Student: The target is a FadR family DNA-binding transcriptional regulator from Brevibacterium.

Target sequence: MTRQEFSPDSAVATNAFEETLAKLLRALSIGTYLVGDKLPPERDLATALRVSRATLRVALQELREAGIVKVSRGRYGGTEVVRLPSEHAPGAAPVSDEELDDALRFRELLEREAARLAAEADMSAEQRRRIDELRRTCADAPLDQYRAYDSRFHIAIAELAGIPSLTRAITENRAQVNAMLDRIPMMAANLDHANDQHHALVDSILNGDAEAAAALAADHARGTETILRGFLEQEGR

Starting minibinder sequence: GRVIYPIIYFEDMDPELAKQLFKVLRLLAEETREGREKAYEELKKLYKEYDGPEREFINEYLKEVKQALQ

Co-folded model of the target and the binder:
């Protein structure tokens, strides 16, 4: 009875749920799962996220109630993404100037070197077709899903470098920057430029032109930096 | 007809225009009809003040906001 008067497990369970939900939302934000994709079976997903299956079920139920996923029962059922969480509440925390500068400078470094290494990679025919397919799919993405498709595309480029720690760094950095970008309206005029840059970037990678690929990736990252700094700098006024 | 450009981006345009376009983006971020209407009026003013590639960029924003008001 005495040691049963308090239990820290409630606080731990709440933190585990919030962490699990955050991991799922992050995965959606960077295009790990896009609309129409099925999530892995719950056992595999729980293992990948390093959470209990019970906690994962509660987090998935939250996503279902928010209309982000749907669940089908039966032998061929599963959990399917039906909408991306593109309308985050305005409660996204303000970003300090130092945090913004750090994230954007790291993004440029990571993306430049990933593109350079991708252009140097010994790609299979399937890898070459996949990169171009991802480019085309991103160009055709709905405006409200573009950022997730864009992230899937650039992370796939990073994977060609064959350095898992680089892929993890880019994945984490893109999730961080996407959260900052969530409040900025997507304008088609801005995407035309980005899609042209994607086309040139893929051409350079497929041609093995490492220095062109690096330069194009860096220029592309600076475009995002200009918009993000300009939008956020004046927000505090 | 074919339009002869240069394409202009935020970092290359008149800094004052860029500042006003970020104001427009914040109006659009409100996700209200009033915000879209104010953005449209600001863009029309800017369209009259600029020529060349900057005016063309403003026109692309005008088209998108006008469509969103329909």
């Amino acid at each position: 009875m005495t040691r049963q008067e308090f239990s820290p497990d409630s606080a731990v369970a709440t933190n585990a749920f919030e962490e699990t939900l955050a991991k799922l939302l992050r995965a959606l934000s960077i295009g790990t799962y896009l609309v129409g994709d099925k999530l892995p079976p719950e056992r595999d997903l729980a293992t990948a996220l390093r959470v209990s299956r019970a906690t994962l079920r509660v987090a998935l139920q939250e996503l279902r109630e928010a209309g982000i996923v749907k669940v089908s029962r039966g032998r061929y059922g599963g959990t399917e993404v039906v909408r991306l969480p593109s309308e985050h509440a305005p409660g996204a925390a303000p970003v300090s100037d130092e945090e913004l500068d750090d994230a954007l400078r790291f993004r440029e470094l990571l993306e430049r070197e990933a593109a350079r290494l991708a252009a140097e990679a010994d790609m299979s025919a399937e890898q070459r077709r996949r990169i171009d397919e991802l480019r085309r799919t991103c160009a055709d993405a709905p405006l409200d899903q573009y950022r997730a498709y864009d992230s899937r595309f650039h992370i796939a480029i990073a994977e060609l470098a064959g350095i898992p720690s680089l892929t993890r760094a880019i994945t984490e950095n893109r999730a961080q920057v996407n959260a900052m970008l969530d409040r900025i309206p997507m304008m088609a005029a801005n995407l035309d430029h980005a899609n042209d840059q994607h086309h040139a970037l893929v051409d350079s990678i497929l041609n093995g032109d490492a220095e062109a690929a690096a330069a194009l990736a860096a220029d592309h990252a600076r475009g995002t930096e200009t918009i993000l700094r300009g939008f956020l700098e004046q927000e505090g006024r | 007809g074919r339009v002869i450009y240069p394409i202009i981006y935020f970092e290359d345009m008149d800094p004052e225009l860029a500042k006003q376009l970020f104001k427009v983006l914040r109006l659009l971020a409100e996700e209200t009809r009033e915000g879209r209407e104010k953005a449209y009026e600001e863009l029309k003013k800017l369209y009259k003040e600029y020529d060349g590639p900057e005016r063309e960029f403003i026109n692309e924003y005008l088209k998108e906001v006008k469509q969103a008001l329909q």

Tutor: Every structure and binding outcome we discuss is a computational prediction rather than a measurement.

Student: Is the variant with I7P and A68M predicted to be a better binder than the starting design?

Tutor: Yes, predicted better. Neither original residue makes lasting contact with the target. P7, in a binder loop, now grazes target D196, while M68 in helix 3 reaches target M187. Methionine's longer side chain may add nonpolar contact, and proline may stiffen the loop, but their contributions cannot be separated. This variant becomes the template, the design that further mutations build on.

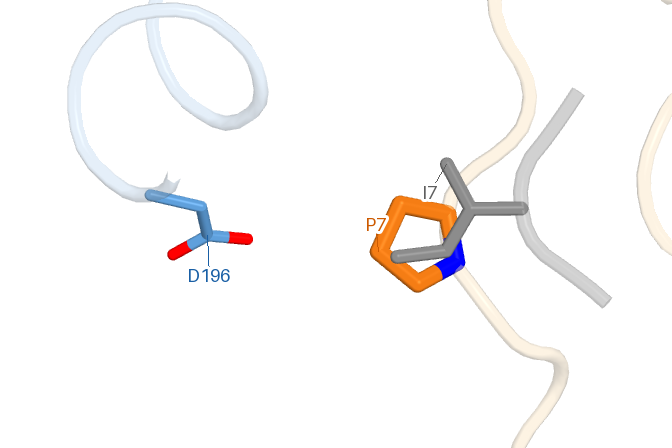
I7P beside target D196, with the old side chain in gray, the new one in orange and the target in blue. Throughout, dashed lines are the polar contacts of just the one model drawn; the text follows the consensus of the predictions, so the two can differ.

Student: Is predicted binding worse or better with E11R and D12E?

Tutor: Better. In the same loop, E11 only brushes target H193, G223 and T226. R11 forms a salt bridge with target D219 and lies against R222 and T226, despite sharing R222's positive charge. E12 hydrogen-bonds to target H193, whereas D12 has no stable partner. Binder Y9 loses its own bond to H193 but meets target G223, and binder P7 settles against target D192 and H193. The new charge pair and the closer loop fit plausibly both help. Both mutations join the template.

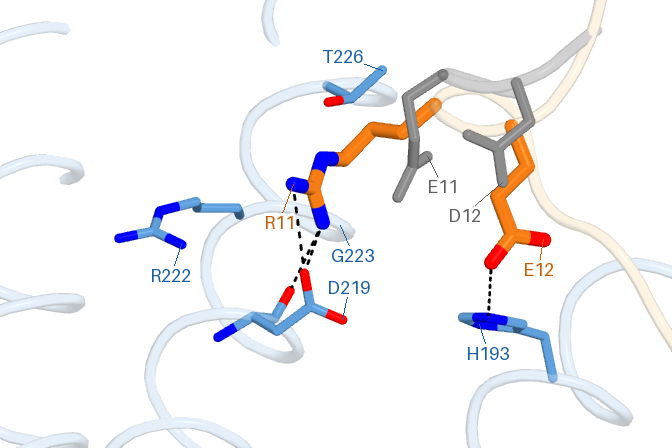
E11R and D12E with target H193, D219, R222, G223 and T226.

Student: What do P7K and F22K do to the predicted affinity?

Tutor: They lower it sharply. K7 gains a salt bridge with target D196 but gives up proline's fit against D192 and H193. In helix 1, F22 covers target T226, I227 and G230, while K22 keeps only G230. A charged side chain probably suits this largely nonpolar patch poorly, and the new salt bridge does not make up for the combined losses. The template stays.

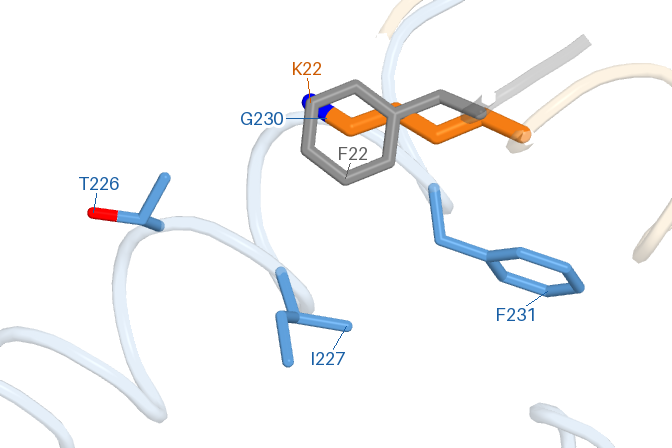
F22K with target T226, I227, G230 and F231.

Student: Does the F10Q and E64A variant show enhanced predicted affinity over the template?

Tutor: No, greatly diminished. In the template, loop residue F10 rests on target N190 and I227. E64, in helix 3, lies against target M187 and A188 and hydrogen-bonds to the backbone of A188 and A189. Glutamine lacks the aromatic ring, and alanine cannot make those side-chain bonds. The variant has no reliable predicted placement, so its contacts are unknown and either loss could be responsible.

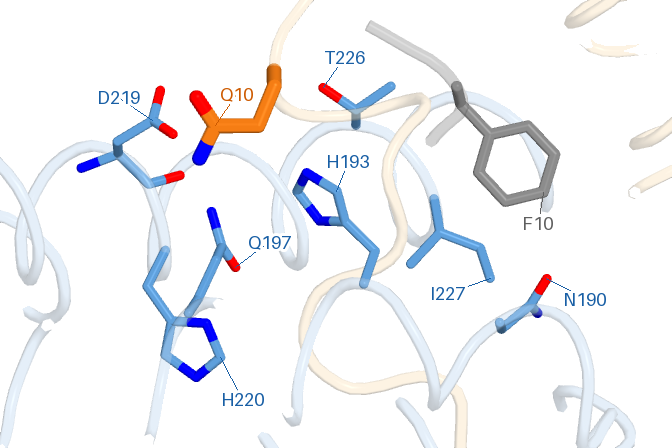
F10Q, laid onto the template's pose, with target residues including N190, H193 and I227.

Student: True or false: the E31G and E42I variant is predicted to bind less tightly than the template.

Tutor: False; predicted binding is roughly equal. Loop residue E31 touches target H88, and glycine drops that contact, apparently at little cost. Position 42, in helix 2, does not engage the target with either side chain. Neither mutation is kept from this variant.

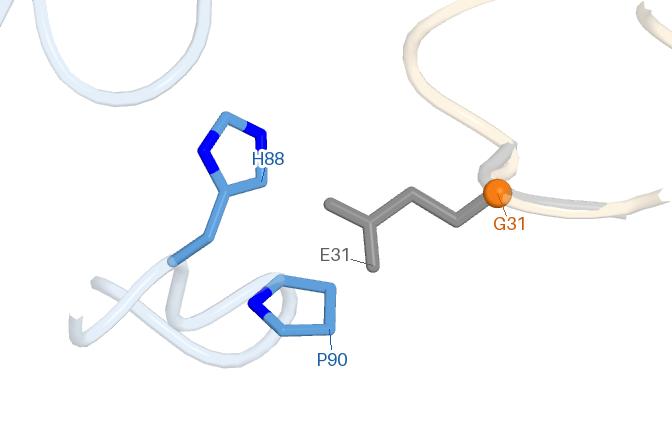
E31G with target H88 and P90.

Student: What is the expected affinity change for R2T with R26D?

Tutor: A large decrease. Loop position 2 has no lasting target contact before or after. R26, in helix 1, lies along target F231 and Q234 and hydrogen-bonds to Q234 and the backbone of G230 and F231. Aspartate is too short to do the same, cannot donate those bonds and brings a negative charge near target E235. That makes R26D the likelier cause, though it is not tested alone.

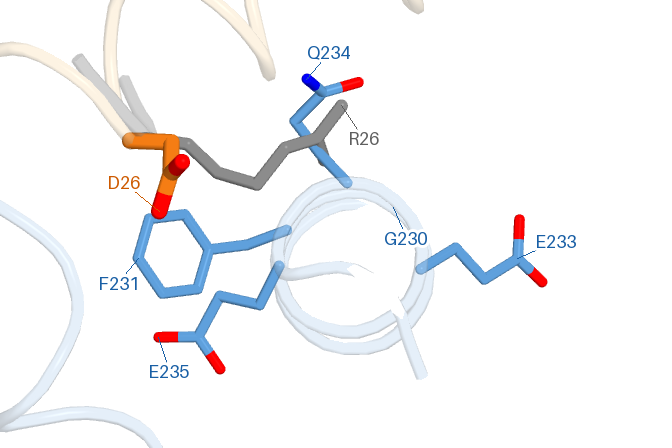
R26D with target G230, F231, E233, Q234 and E235.

Student: Is the variant with Y9G, E42I and E60Q predicted to be the better binder?

Tutor: Yes, predicted better. Y9 lies against target N190, H193 and G223, whereas G9 only skims H193. However, the backbone of binder P7 gains a hydrogen bond to H193, so a small, flexible glycine may let the loop sit differently. Binder E12 now lies near target D219, a potentially repulsive pairing. I42 still has no target partner, and position 60 in helix 3 just brushes target A189 either way. No single mutation can be credited, and all three enter the template.

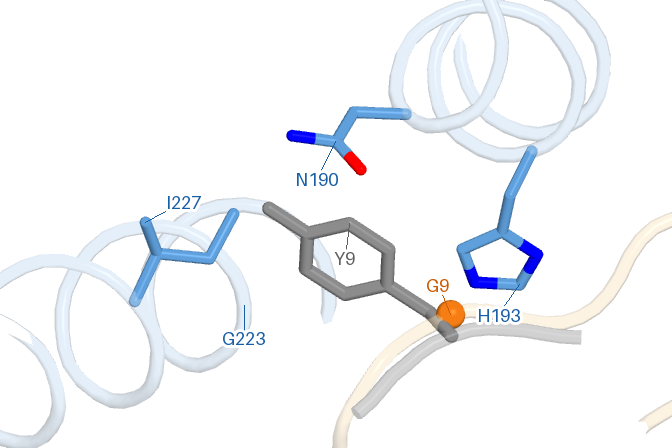
Y9G with target N190, H193, G223 and I227.

Student: Is predicted binding worse or better with R11W, L25V and R26W?

Tutor: Much worse. W11 touches target H193, G223 and T226 but cannot form the salt bridge with D219. In helix 1, L25 fits against target P185, M187 and F231, and the shorter valine misses M187. W26 keeps a bond to the backbone of target F231 but loses those to G230 and Q234. The added aromatic surface seems a poor trade for these specific interactions.

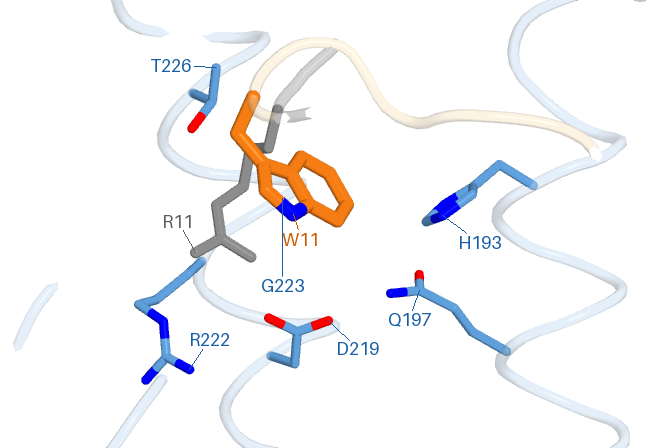
R11W with target H193, Q197, D219, R222, G223 and T226.

Student: What do R2K and K63E do to the predicted affinity?

Tutor: They lower it greatly. Neither loop position 2 nor position 63 in helix 3 holds a target contact, before or after. Yet the binder shifts on the target, and its P7 loses touch with target D192 and H193, including the backbone hydrogen bond. The contacts do not explain why these mutations move it.

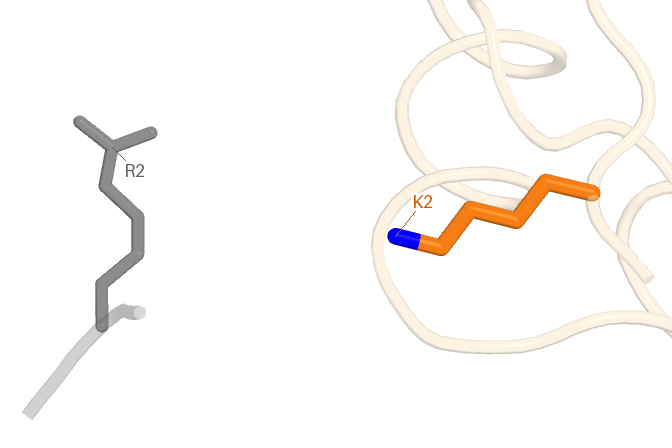
R2K, with the old binder laid onto the new pose and no target residue close enough to draw.

Student: Does the L25R and A29Q variant show enhanced predicted affinity over the template?

Tutor: No, severely diminished. L25 and A29 sit one turn apart in helix 1, both against target P185 and F231, with L25 also reaching M187. Arginine brings charge to this hydrophobic surface, and glutamine adds polar bulk where alanine fits closely. Either could disrupt the fit, but the variant's position is too uncertain to tell.

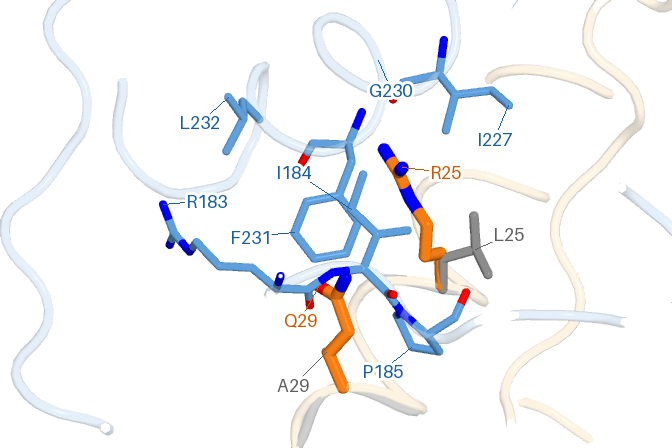
L25R and A29Q, laid onto the template's pose, with target residues including I184, P185 and F231.

Student: True or false: the L25Y and E64S variant is predicted to bind less tightly than the template.

Tutor: True, far less tightly in the prediction. Tyrosine may be too bulky for leucine's place among target P185, M187 and F231. Serine is probably too short to reach the backbone of target A188 and A189 as E64 does. No dependable binding arrangement emerges, so both explanations remain inferences.

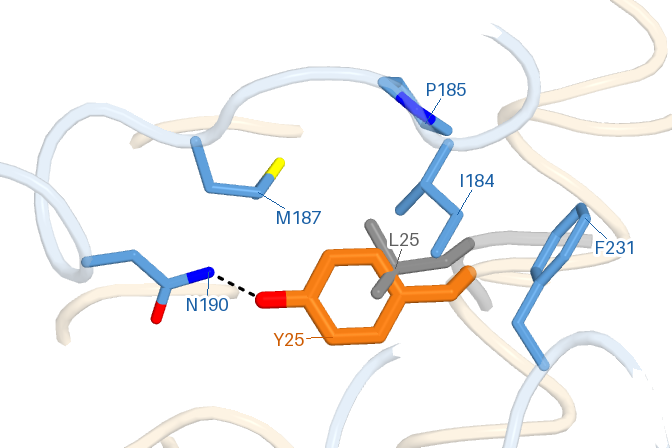
L25Y with target I184, P185, M187, N190 and F231.

Student: What is the expected affinity change for I4G, A18R and E30K?

Tutor: None to speak of. Loop residue I4 and helix 1 residues A18 and E30 all lack stable target contacts. Of their replacements, only R18 reaches the target, lightly touching T226. These positions appear tolerant of such changes, and the template stays as it is.

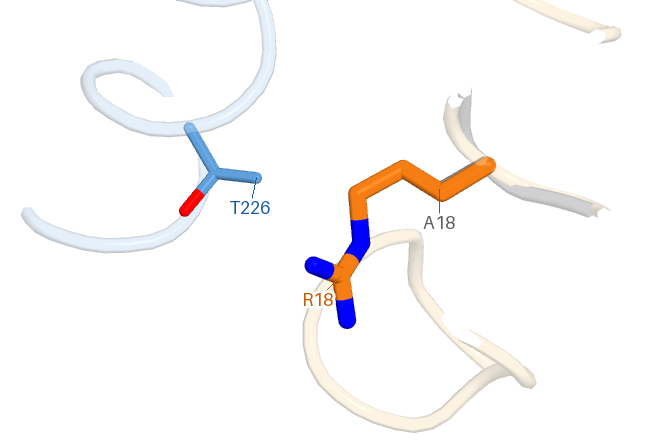
A18R beside target T226.

Student: Is the R11W and L25M variant predicted to be the better binder?

Tutor: No, predicted worse. W11 meets target H193 and G223, but the salt bridge to D219 is gone, as is binder P7's backbone bond to H193. M25 keeps target P185 and F231 while missing M187, so being hydrophobic may not be enough here. The predicted drop is smaller than with R11W, L25V and R26W, which could reflect keeping R26, using methionine, or both.

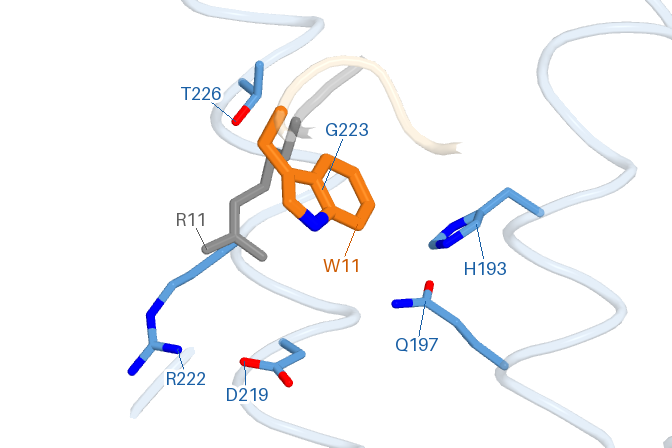
R11W with target residues including H193, D219, G223 and T226.

Student: Is predicted binding worse or better with F22T and Y61R?

Tutor: Far worse. The template's F22 spans target T226, I227, G230 and F231. Y61, in helix 3, lies across target M187, A189 and N190 and hydrogen-bonds to N190. Threonine offers much less surface, and arginine replaces a flat ring with a flexible, charged chain. Losing both aromatic residues plausibly weakens separate anchors, although the variant cannot be placed with any certainty.

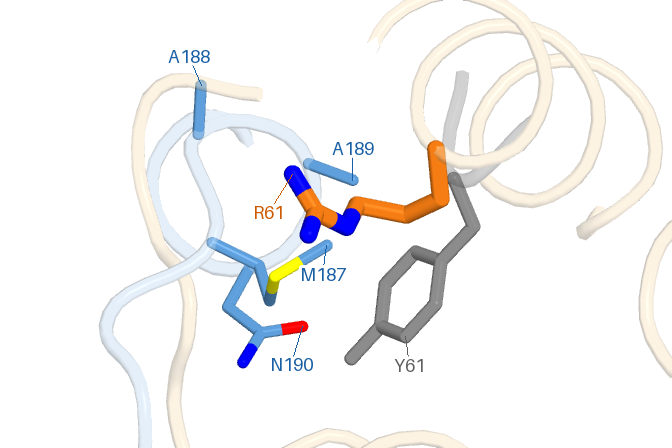
Y61R, laid onto the template's pose, with target M187, A188, A189 and N190.

Student: What do F10L and F22E do to the predicted affinity?

Tutor: They lower it. L10 keeps target I227 but loses N190, and E22 retains only target G230. Binder R26 also loses its bond to the backbone of target F231. Some contacts appear elsewhere: binder L25 meets target I227, binder F57 meets target N190, and binder R11 bonds to the backbone of target D219. These may soften the loss, but like lysine, glutamate covers little of the patch that F22 occupies.

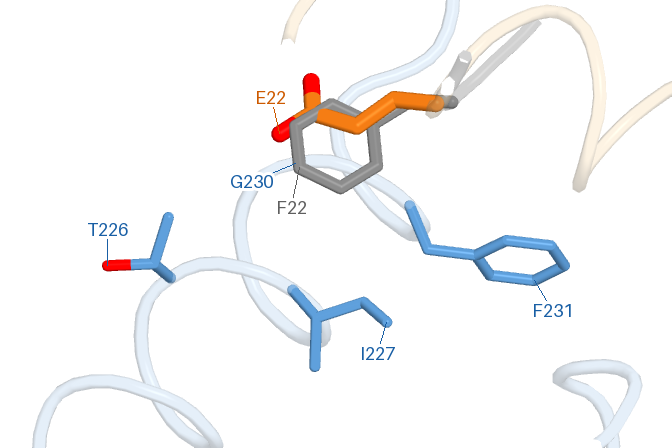
F22E with target T226, I227, G230 and F231.

Student: Does the R26K and E64F variant show enhanced predicted affinity over the template?

Tutor: No, strongly diminished, and there is no trustworthy model of where it sits. Lysine keeps the charge of R26 but lacks the broad guanidinium group that can bond to target G230, F231 and Q234 together. Phenylalanine cannot accept hydrogen bonds from the backbone of target A188 and A189. Every replacement of E64 so far fares poorly, though always alongside another interface mutation.

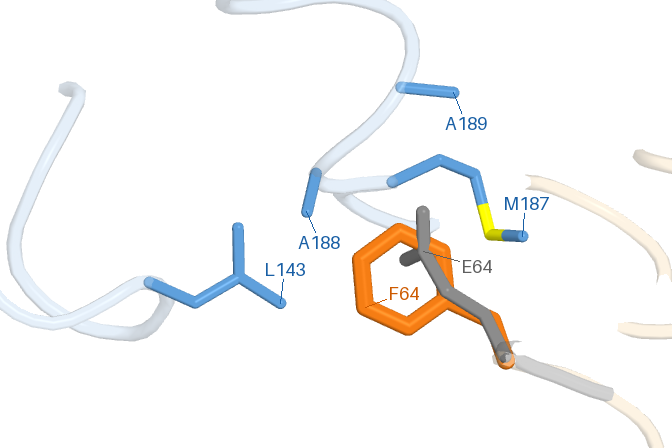
E64F, laid onto the template's pose, with target L143, M187, A188 and A189.

Student: True or false: the variant with E12Q, L25D and F57M is predicted to bind less tightly than the template.

Tutor: True, predicted binding is much weaker. E12Q removes a negative charge near target D219, which could help in principle. But L25D puts a charge where leucine meets target P185, M187 and F231, and F57M removes a helix 3 ring that rests on target A189. Burying aspartate seems the likeliest problem, though the variant has no credible pose to confirm it.

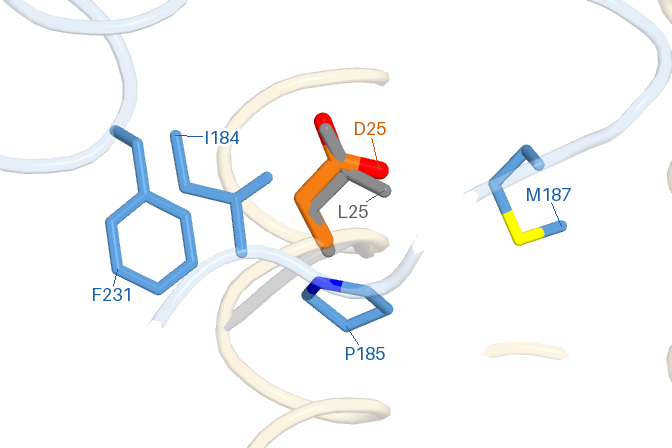
L25D, laid onto the template's pose, with target I184, P185, M187 and F231.

Student: Which design comes out best overall?

Tutor: The template carrying I7P, Y9G, E11R, D12E, E42I, E60Q and A68M. It is predicted to bind far better than the starting design, with a confidently modelled interface.

Final sequence: GRVIYPPIGFREMDPELAKQLFKVLRLLAEETREGREKAYEILKKLYKEYDGPEREFINQYLKEVKQMLQ

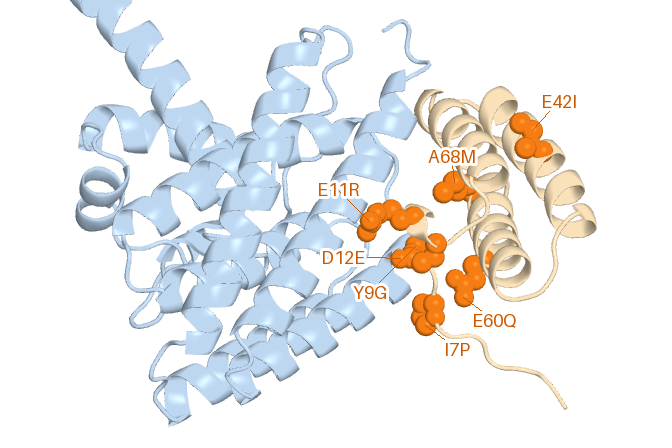
The final complex, with the target in pale blue, the binder in pale orange and side chains that differ from the start as orange spheres.

Student: What does this target want from a binder?

Tutor: The predictions favor a close nonpolar fit over target P185, M187, I227 and F231. The binder supplies it with aromatic F10 and F22, leucines at 25 and 28, a small A29, and M68. Y61 adds a ring against target M187 and A189 and a hydrogen bond to N190, with binder F57 nearby.

Around that surface, they favor polar side chains with the right reach: R26 for target Q234 and the backbone of G230 and F231, E64 for the backbone of target A188 and A189, and R11 for target D219. A loop with P7 and G9 suits the region around target H193.

They disfavor charge at binder positions 22 and 25, resizing L25, and giving up the bonds of R11, R26 or E64. Even positions without target contacts need care, as R2K with K63E shows. Since the mutations all come in combinations, these preferences are firmer as a pattern than for any single residue.